The starting design was a 112-residue nanobody, posed with its framework and CDR loops against a molybdopterin synthase sulfur carrier subunit from Bacteroidota. All structures and binding outcomes here were predicted, and none was tested experimentally. Residues are numbered sequentially along each chain, not by an antibody scheme.

Target: MPTLIIPTPLRKFTDSQGTFSAPADTVKSLLASLAEAHPGLKPHLFEDSGALRSFIRVYVGDEDIHALQGEDTPLDGRDDVSIIPAIAGGVGRSIL

Starting design: EVQLVESGGGLVQAGGSLRLSCVASGIMMKKEDNAWYRQPPGNERDWVATIHPMNRVYADSVKGRFTVSRDNAKNTLYLQMNSLEPEDTATYYCWDPFGPIWGQGTLVTVSS

Computed backbone of the complex, before any changes:
Amino acid sequence: MPTLIIPTPLRKFTDSQGTFSAPADTVKSLLASLAEAHPGLKPHLFEDSGALRSFIRVYVGDEDIHALQGEDTPLDGRDDVSIIPAIAGGVGRSIL
Amino acid sequence: EVQLVESGGGLVQAGGSLRLSCVASGIMMKKEDNAWYRQPPGNERDWVATIHPMNRVYADSVKGRFTVSRDNAKNTLYLQMNSLEPEDTATYYCWDPFGPIWGQGTLVTVSS
Repeated sequence: MPTLIIPTPLRKFTDSQGTFSAPADTVKSLLASLAEAHPGLKPHLFEDSGALRSFIRVYVGDEDIHALQGEDTPLDGRDDVSIIPAIAGGVGRSIL
Repeated sequence: EVQLVESGGGLVQAGGSLRLSCVASGIMMKKEDNAWYRQPPGNERDWVATIHPMNRVYADSVKGRFTVSRDNAKNTLYLQMNSLEPEDTATYYCWDPFGPIWGQGTLVTVSS
């Protein structure tokens, strides 16, 4: 199962867990499983439309998914996925 | 008192190198995650690099040029910056999740 690394400021919404693992074929399905398991994360990661917030970056290993296939980026059981709050001012301040 | 204090900034020519340090006091740096952000003049504070216990992740604009590291014995976070470009000009901030807290910043100016 791929492993998602949760930034420390969001761990208050994941029962203090620093990682999340679930069966997932893509980044999109992993993020969906995370939000299902921890609904308190939704407003911090997603717009009301369901799109990722613009200040959130997602990395698979050392690659930004924007340089890959976006949320359709395939995952395997060895992949580490990182959620990165990429902008600390403005709207990103709510996480940092 | 809990503080992060950055140092090592300065003026450097393009292609040069700098090493930034961030010393924590009043807390021990956690072994989970620490980060560097930077604020270019007139812009938002943008993410640069994050260090996790088993992983390091970099913004695409600095990947291959910057290296984040941490020395727990010295309670210090580092950013090694190589092949500097004028676009790297910014105030660099250290971040720790305790609080969370920010340092006061250290200015890096890269001249062409």

Framework residues Tyr37, Glu44, Arg45, Trp47 and Trp102 held the target's Ile84–Ala88 segment and Leu96, partly through backbone hydrogen bonds. CDR1 and CDR3 met the short target helix bearing Thr8, Pro9 and Arg11, while CDR2 lay against the target's strand residues Ile5 and Tyr59. This design was the first template, and each design was built from and compared with the template then in use.

Checked in silico, p.Asp33Pro with p.Tyr58Trp looked like a large downgrade. Binder Asp33 in CDR1 had hydrogen-bonded to target Thr8, and the backbone of Tyr58 in CDR2 to target Tyr59. The variant could not be placed reliably. Proline lacks a polar side chain and tryptophan adds bulk, so either could have been responsible.

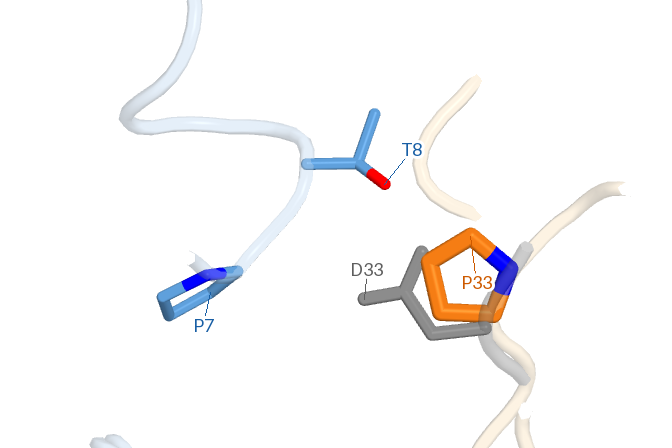
p.Asp33Pro near target Pro7 and Thr8, overlaid on the template's pose, with the old side chain gray, the new one orange and target residues blue. Throughout, dashed lines are the polar contacts of just the one model drawn; some don't hold up in repeat predictions, and the text doesn't count them.

The design carrying p.Glu32Ile and p.His52Tyr was predicted to bind far less strongly than the template. Binder Glu32 in CDR1 had formed a hydrogen bond to target Thr8 and a salt bridge with Arg11, neither possible for an isoleucine side chain. Binder His52 in CDR2 had rested on target Ile5. No dependable pose emerged, and the edits' effects could not be separated.

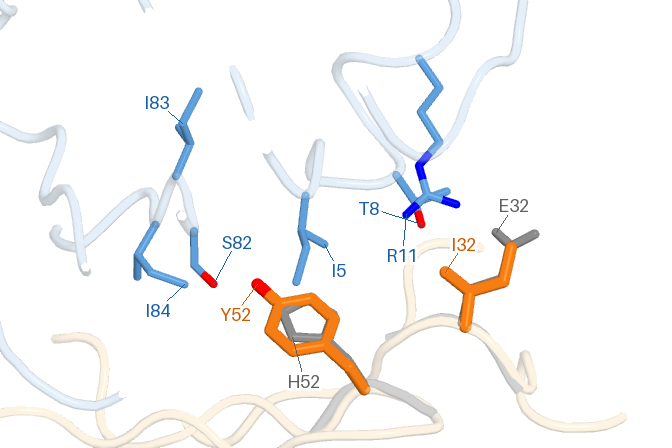
p.Glu32Ile and p.His52Tyr overlaid on the template's pose, near target Ile5, Thr8, Arg11 and Ser82–Ile84.

Much weaker binding was computed for p.Thr50Ser with p.Pro100Ala. Binder Thr50 in CDR2 had only grazed target Ile84, as Pro100 in CDR3 had target Leu96. Such marginal contacts did not explain why the pose became uncertain.

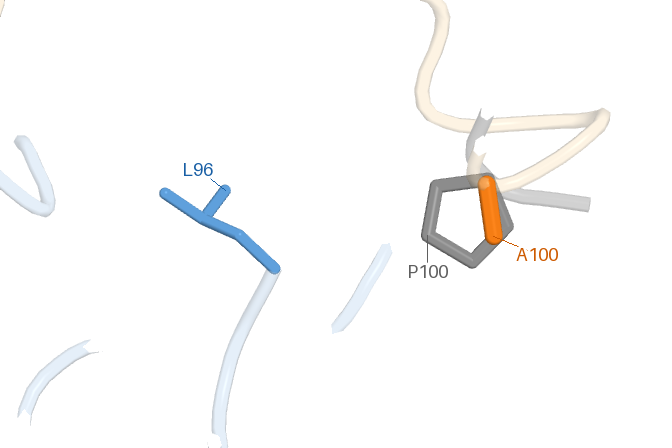
p.Pro100Ala overlaid on the template's pose, near target Leu96.

With p.Thr50Ile and p.Tyr58Met, predicted affinity decreased sharply, and the pose was again unreliable. Isoleucine might have crowded the approach to target Ile84, or methionine disturbed the binder backbone next to target Tyr59, but neither edit was tried alone.

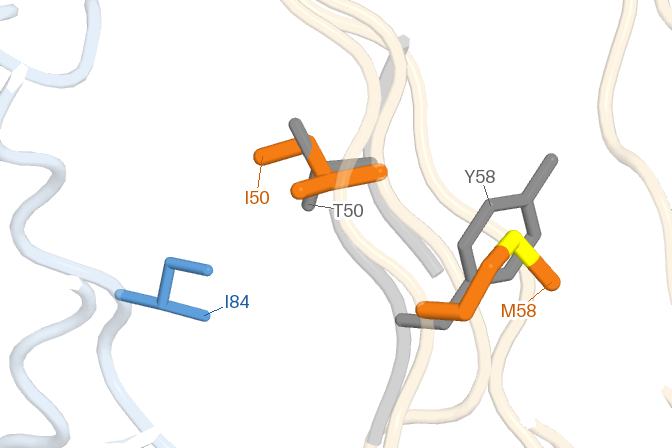
p.Thr50Ile and p.Tyr58Met, with target Ile84.

In silico, p.Pro97Ser appeared to be a major step down. Binder Pro97 in CDR3 had sat against target Thr8, and the variant found no trustworthy pose. The ring probably supplied both a compact nonpolar surface and a restraint on the loop.

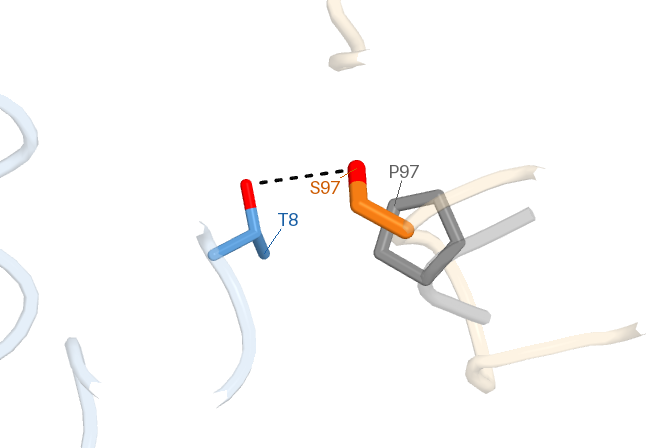
p.Pro97Ser beside target Thr8.

The p.His52Phe and p.Pro100Asp design was modelled as binding less strongly than the template. Binder Phe52 kept the contact with target Ile5 and added Ser82 and Ile84, while binder Asp100 brushed target Val91 and Gly92 instead of Leu96. Despite further contacts from binder Asp33 and Val57, Tyr37 and Trp95 lost target Leu96, and Glu44 lost target Ile87. The loosened hold on the target's tail may have outweighed the gains.

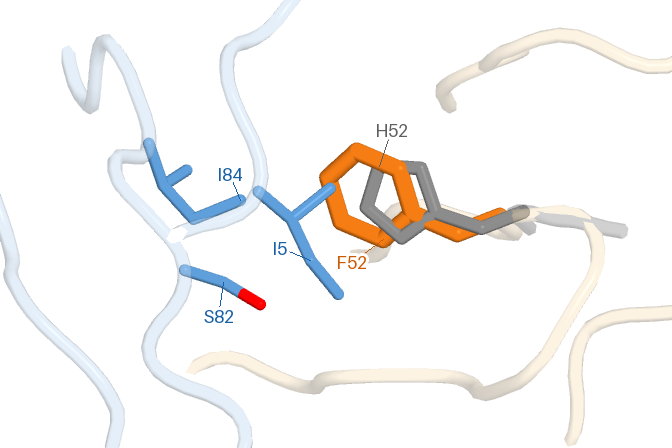
p.His52Phe with target Ile5, Ser82 and Ile84.

For p.Asp33Lys with p.Thr50Ile, the computation gave far weaker binding. No reliable pose was obtained. Lysine replaced the binder's hydrogen-bond acceptor for target Thr8 with a positive charge near the helix carrying Arg11, plausibly a poor match. However, p.Thr50Ile had already featured in a large predicted loss.

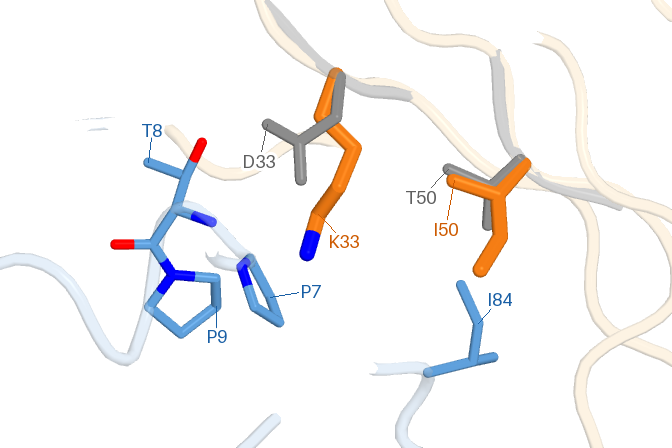
p.Asp33Lys and p.Thr50Ile overlaid on the template's pose, near target Pro7–Pro9 and Ile84.

The predicted affinity of the p.Glu32Ser design decreased, and its pose was uncertain. Short and neutral, serine could not reproduce the salt bridge to target Arg11 and may have fallen short of Thr8.

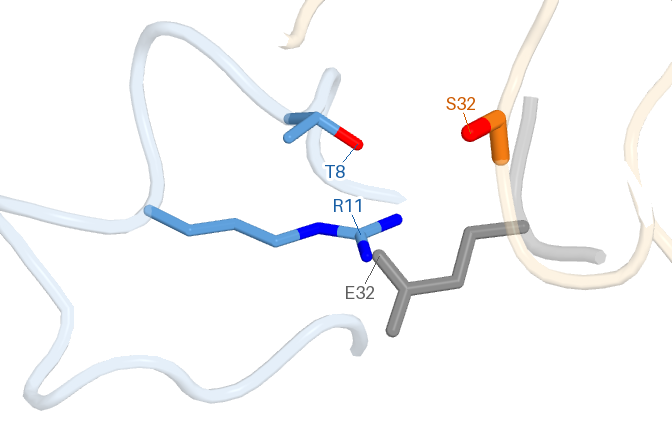
p.Glu32Ser with target Thr8 and Arg11.

Checked in silico, p.Tyr58His looked like an upgrade, and it became the template. Binder His58 kept the backbone hydrogen bond to target Tyr59 and added one to Asp62. Binder Asp33 settled against target Thr8, although Glu32 lost its salt bridge with Arg11. Because the new bond came from the backbone, the smaller ring may have helped indirectly, by letting CDR2 approach the target loop.

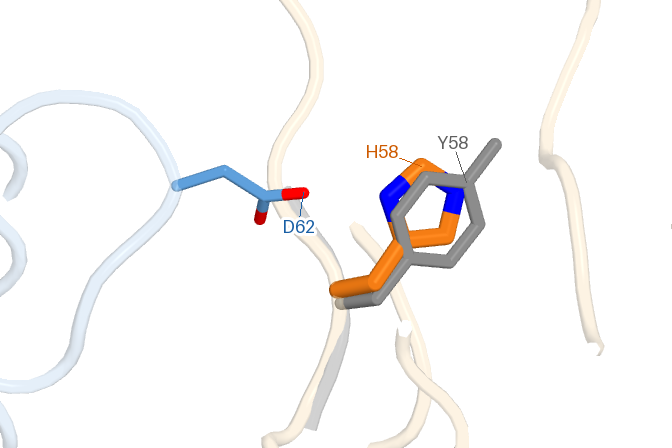
p.Tyr58His beside target Asp62.

The p.Asp33Glu design was predicted to bind more strongly than the template and replaced it. Like the aspartate, binder Glu33 hydrogen-bonded to the backbone and side chain of target Thr8, though it no longer pressed against that residue. Binder Glu32 gave up its bond to Thr8 and regained the salt bridge with target Arg11. The extra methylene apparently let each acid serve a separate partner.

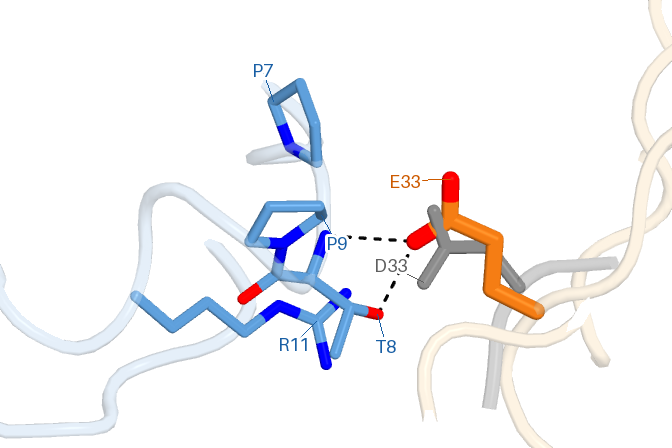
p.Asp33Glu with target Pro7, Thr8, Pro9 and Arg11.

Far weaker binding was computed for p.Glu32Met, which could not be positioned with confidence. Methionine has roughly the reach of glutamate but no charge to pair with target Arg11. Together with the serine result, this suggested that the carboxylate mattered at binder position 32.

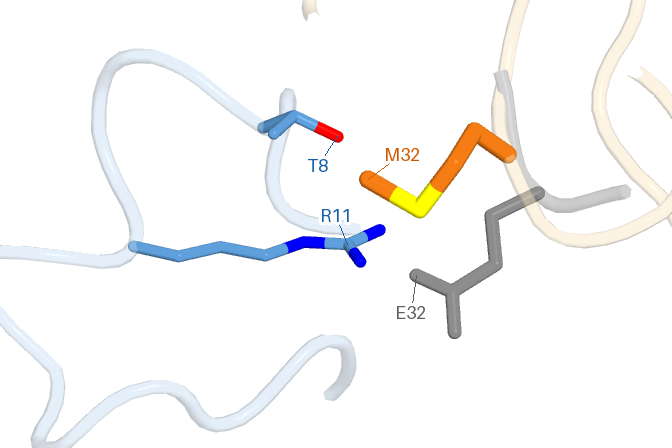
p.Glu32Met with target Thr8 and Arg11.

With p.Val57Tyr, predicted affinity fell steeply. Binder Val57 in CDR2 had leaned on target Tyr59. The tyrosine also reached target Ile84 and hydrogen-bonded to Ser82, and binder Glu33 drew closer to target Pro7 and Thr8. However, binder His52 left target Ile5, and the backbone bonds from binder His58 to target Asp62 and from binder Asp60 to target Tyr59 disappeared. The large ring may have displaced CDR2.

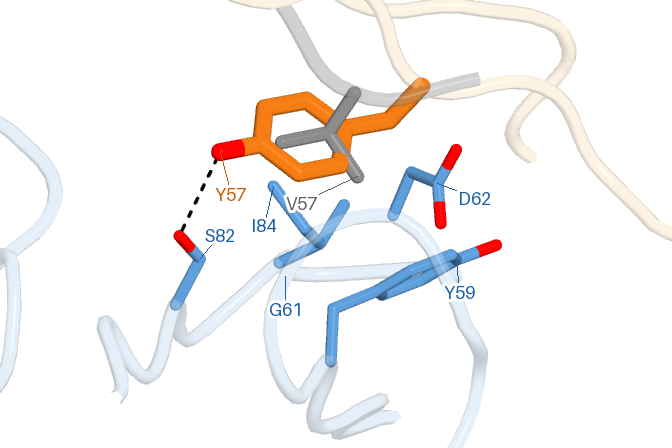
p.Val57Tyr with target Tyr59, Gly61, Asp62, Ser82 and Ile84.

Tested alone in silico, p.Pro100Ala looked like a downgrade. The faint contact with target Leu96 vanished and binder Ala100 found no lasting partner, although binder Pro97 gained target Pro9. These small shifts did not clearly account for the loss.

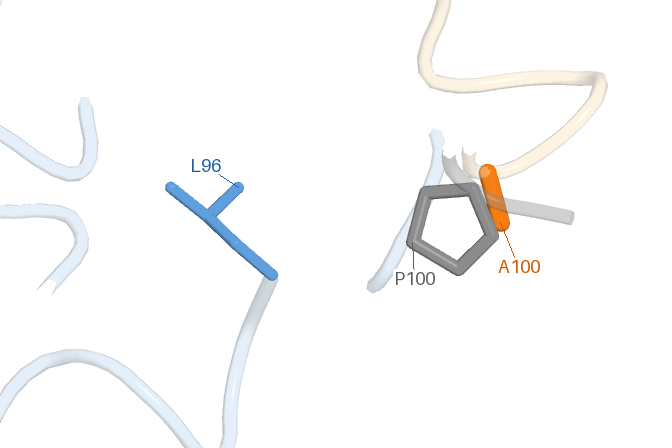
p.Pro100Ala near target Leu96.

The p.Val57Ile design was expected to bind about as strongly as the template and was not retained. Binder Ile57 still contacted target Tyr59, but its extra carbon gained no new partner. Binder His58 lost its backbone bond to that tyrosine at no evident net cost.

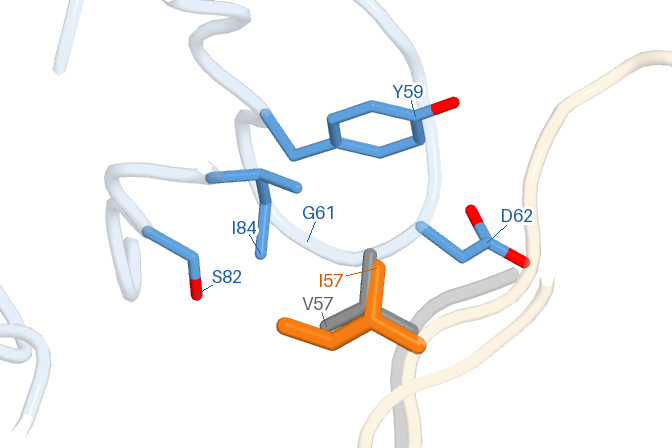
p.Val57Ile with target Tyr59, Gly61, Asp62, Ser82 and Ile84.

Essentially unaltered binding was computed for p.Pro100Thr, and the template stood. Binder Thr100 skimmed target Gly92 and Arg93 in place of Leu96. Proline was therefore not essential, and the branched threonine may have preserved the loop's shape better than alanine.

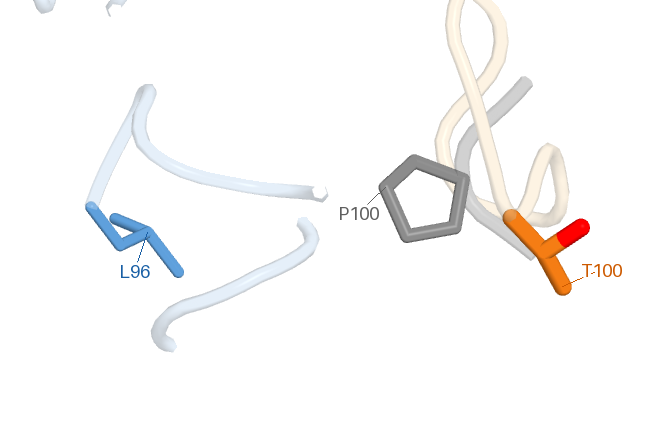
p.Pro100Thr near target Leu96.

The predicted affinity of the p.Pro97Phe design dropped greatly, and no credible pose remained. A large nonpolar side chain served no better than a small polar one, suggesting that the site beside target Thr8 depended on proline's compact shape or backbone restraint.

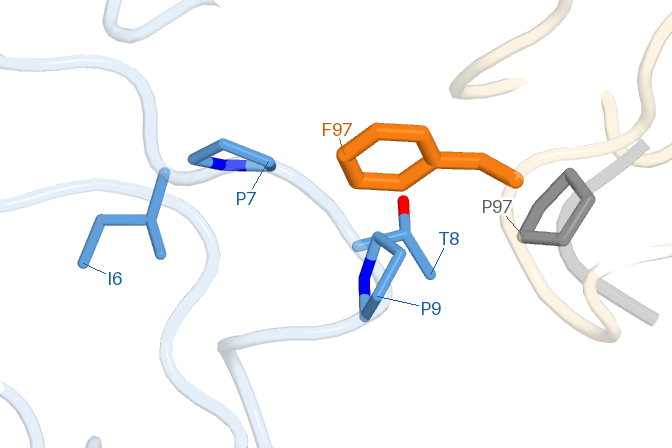
p.Pro97Phe overlaid on the template's pose, near target Ile6–Pro9.

Checked in silico, p.Val57Leu with p.Ala59Val looked like an improvement, and both edits were kept. Binder Leu57 extended its contact from target Tyr59 to Asp62 and Ile84, while binder Val59, like the alanine, only grazed target Tyr59. The backbone bonds from binder His58 to target Asp62 and from binder Asp60 to target Tyr59 were lost. Since p.Val57Tyr also lost them, they alone did not decide the outcome. Leucine may have filled the space better than a rigid ring, but its effect was not isolated.

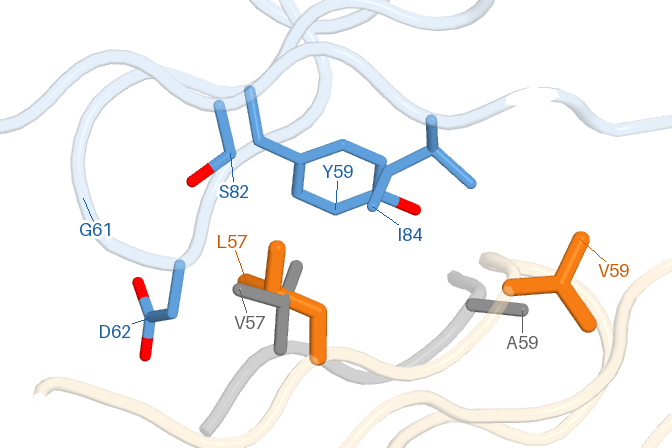
p.Val57Leu and p.Ala59Val with target Tyr59, Gly61, Asp62, Ser82 and Ile84.

This design was the best overall, carrying p.Asp33Glu, p.Val57Leu, p.Tyr58His and p.Ala59Val. It had a confidently modelled interface and was predicted to bind far better than the starting design.

Final design: EVQLVESGGGLVQAGGSLRLSCVASGIMMKKEENAWYRQPPGNERDWVATIHPMNRLHVDSVKGRFTVSRDNAKNTLYLQMNSLEPEDTATYYCWDPFGPIWGQGTLVTVSS

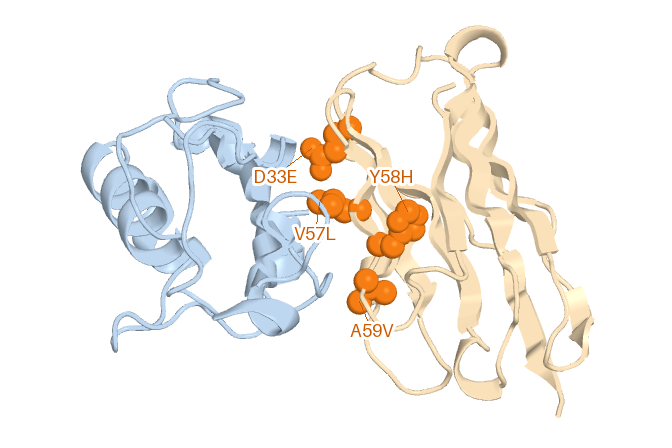
The final complex, with the target pale blue, the binder pale orange and the side chains that differ from the start as orange spheres.

At the target helix, the predictions favored acidic side chains, with binder Glu32 paired to Arg11 and Glu33 hydrogen-bonded to Thr8, alongside the compact Pro97. Along the target strands, they favored a medium-sized aliphatic residue at binder position 57, best as leucine together with Val59, and histidine at 58, whose backbone bonded to target Tyr59. In the final model, binder Met54 covered target Ile5, Asn55 bonded to target Ser82, and Lys63 paired with target Glu63. Binder Tyr37, Glu44, Arg45, Trp47, Trp95 and Trp102 held the target's tail through largely aromatic packing and backbone hydrogen bonds, but were never edited.

The predictions disfavored neutral residues at binder position 32, serine or phenylalanine at 97, tyrosine at 57 and alanine at 100, where threonine was tolerated. Edits at 50 and 52 appeared only in pairs that fared worse, so their individual effects remained unresolved. Added contacts did not raise predicted binding when the hold on target Ile5 or Leu96 slipped at the same time.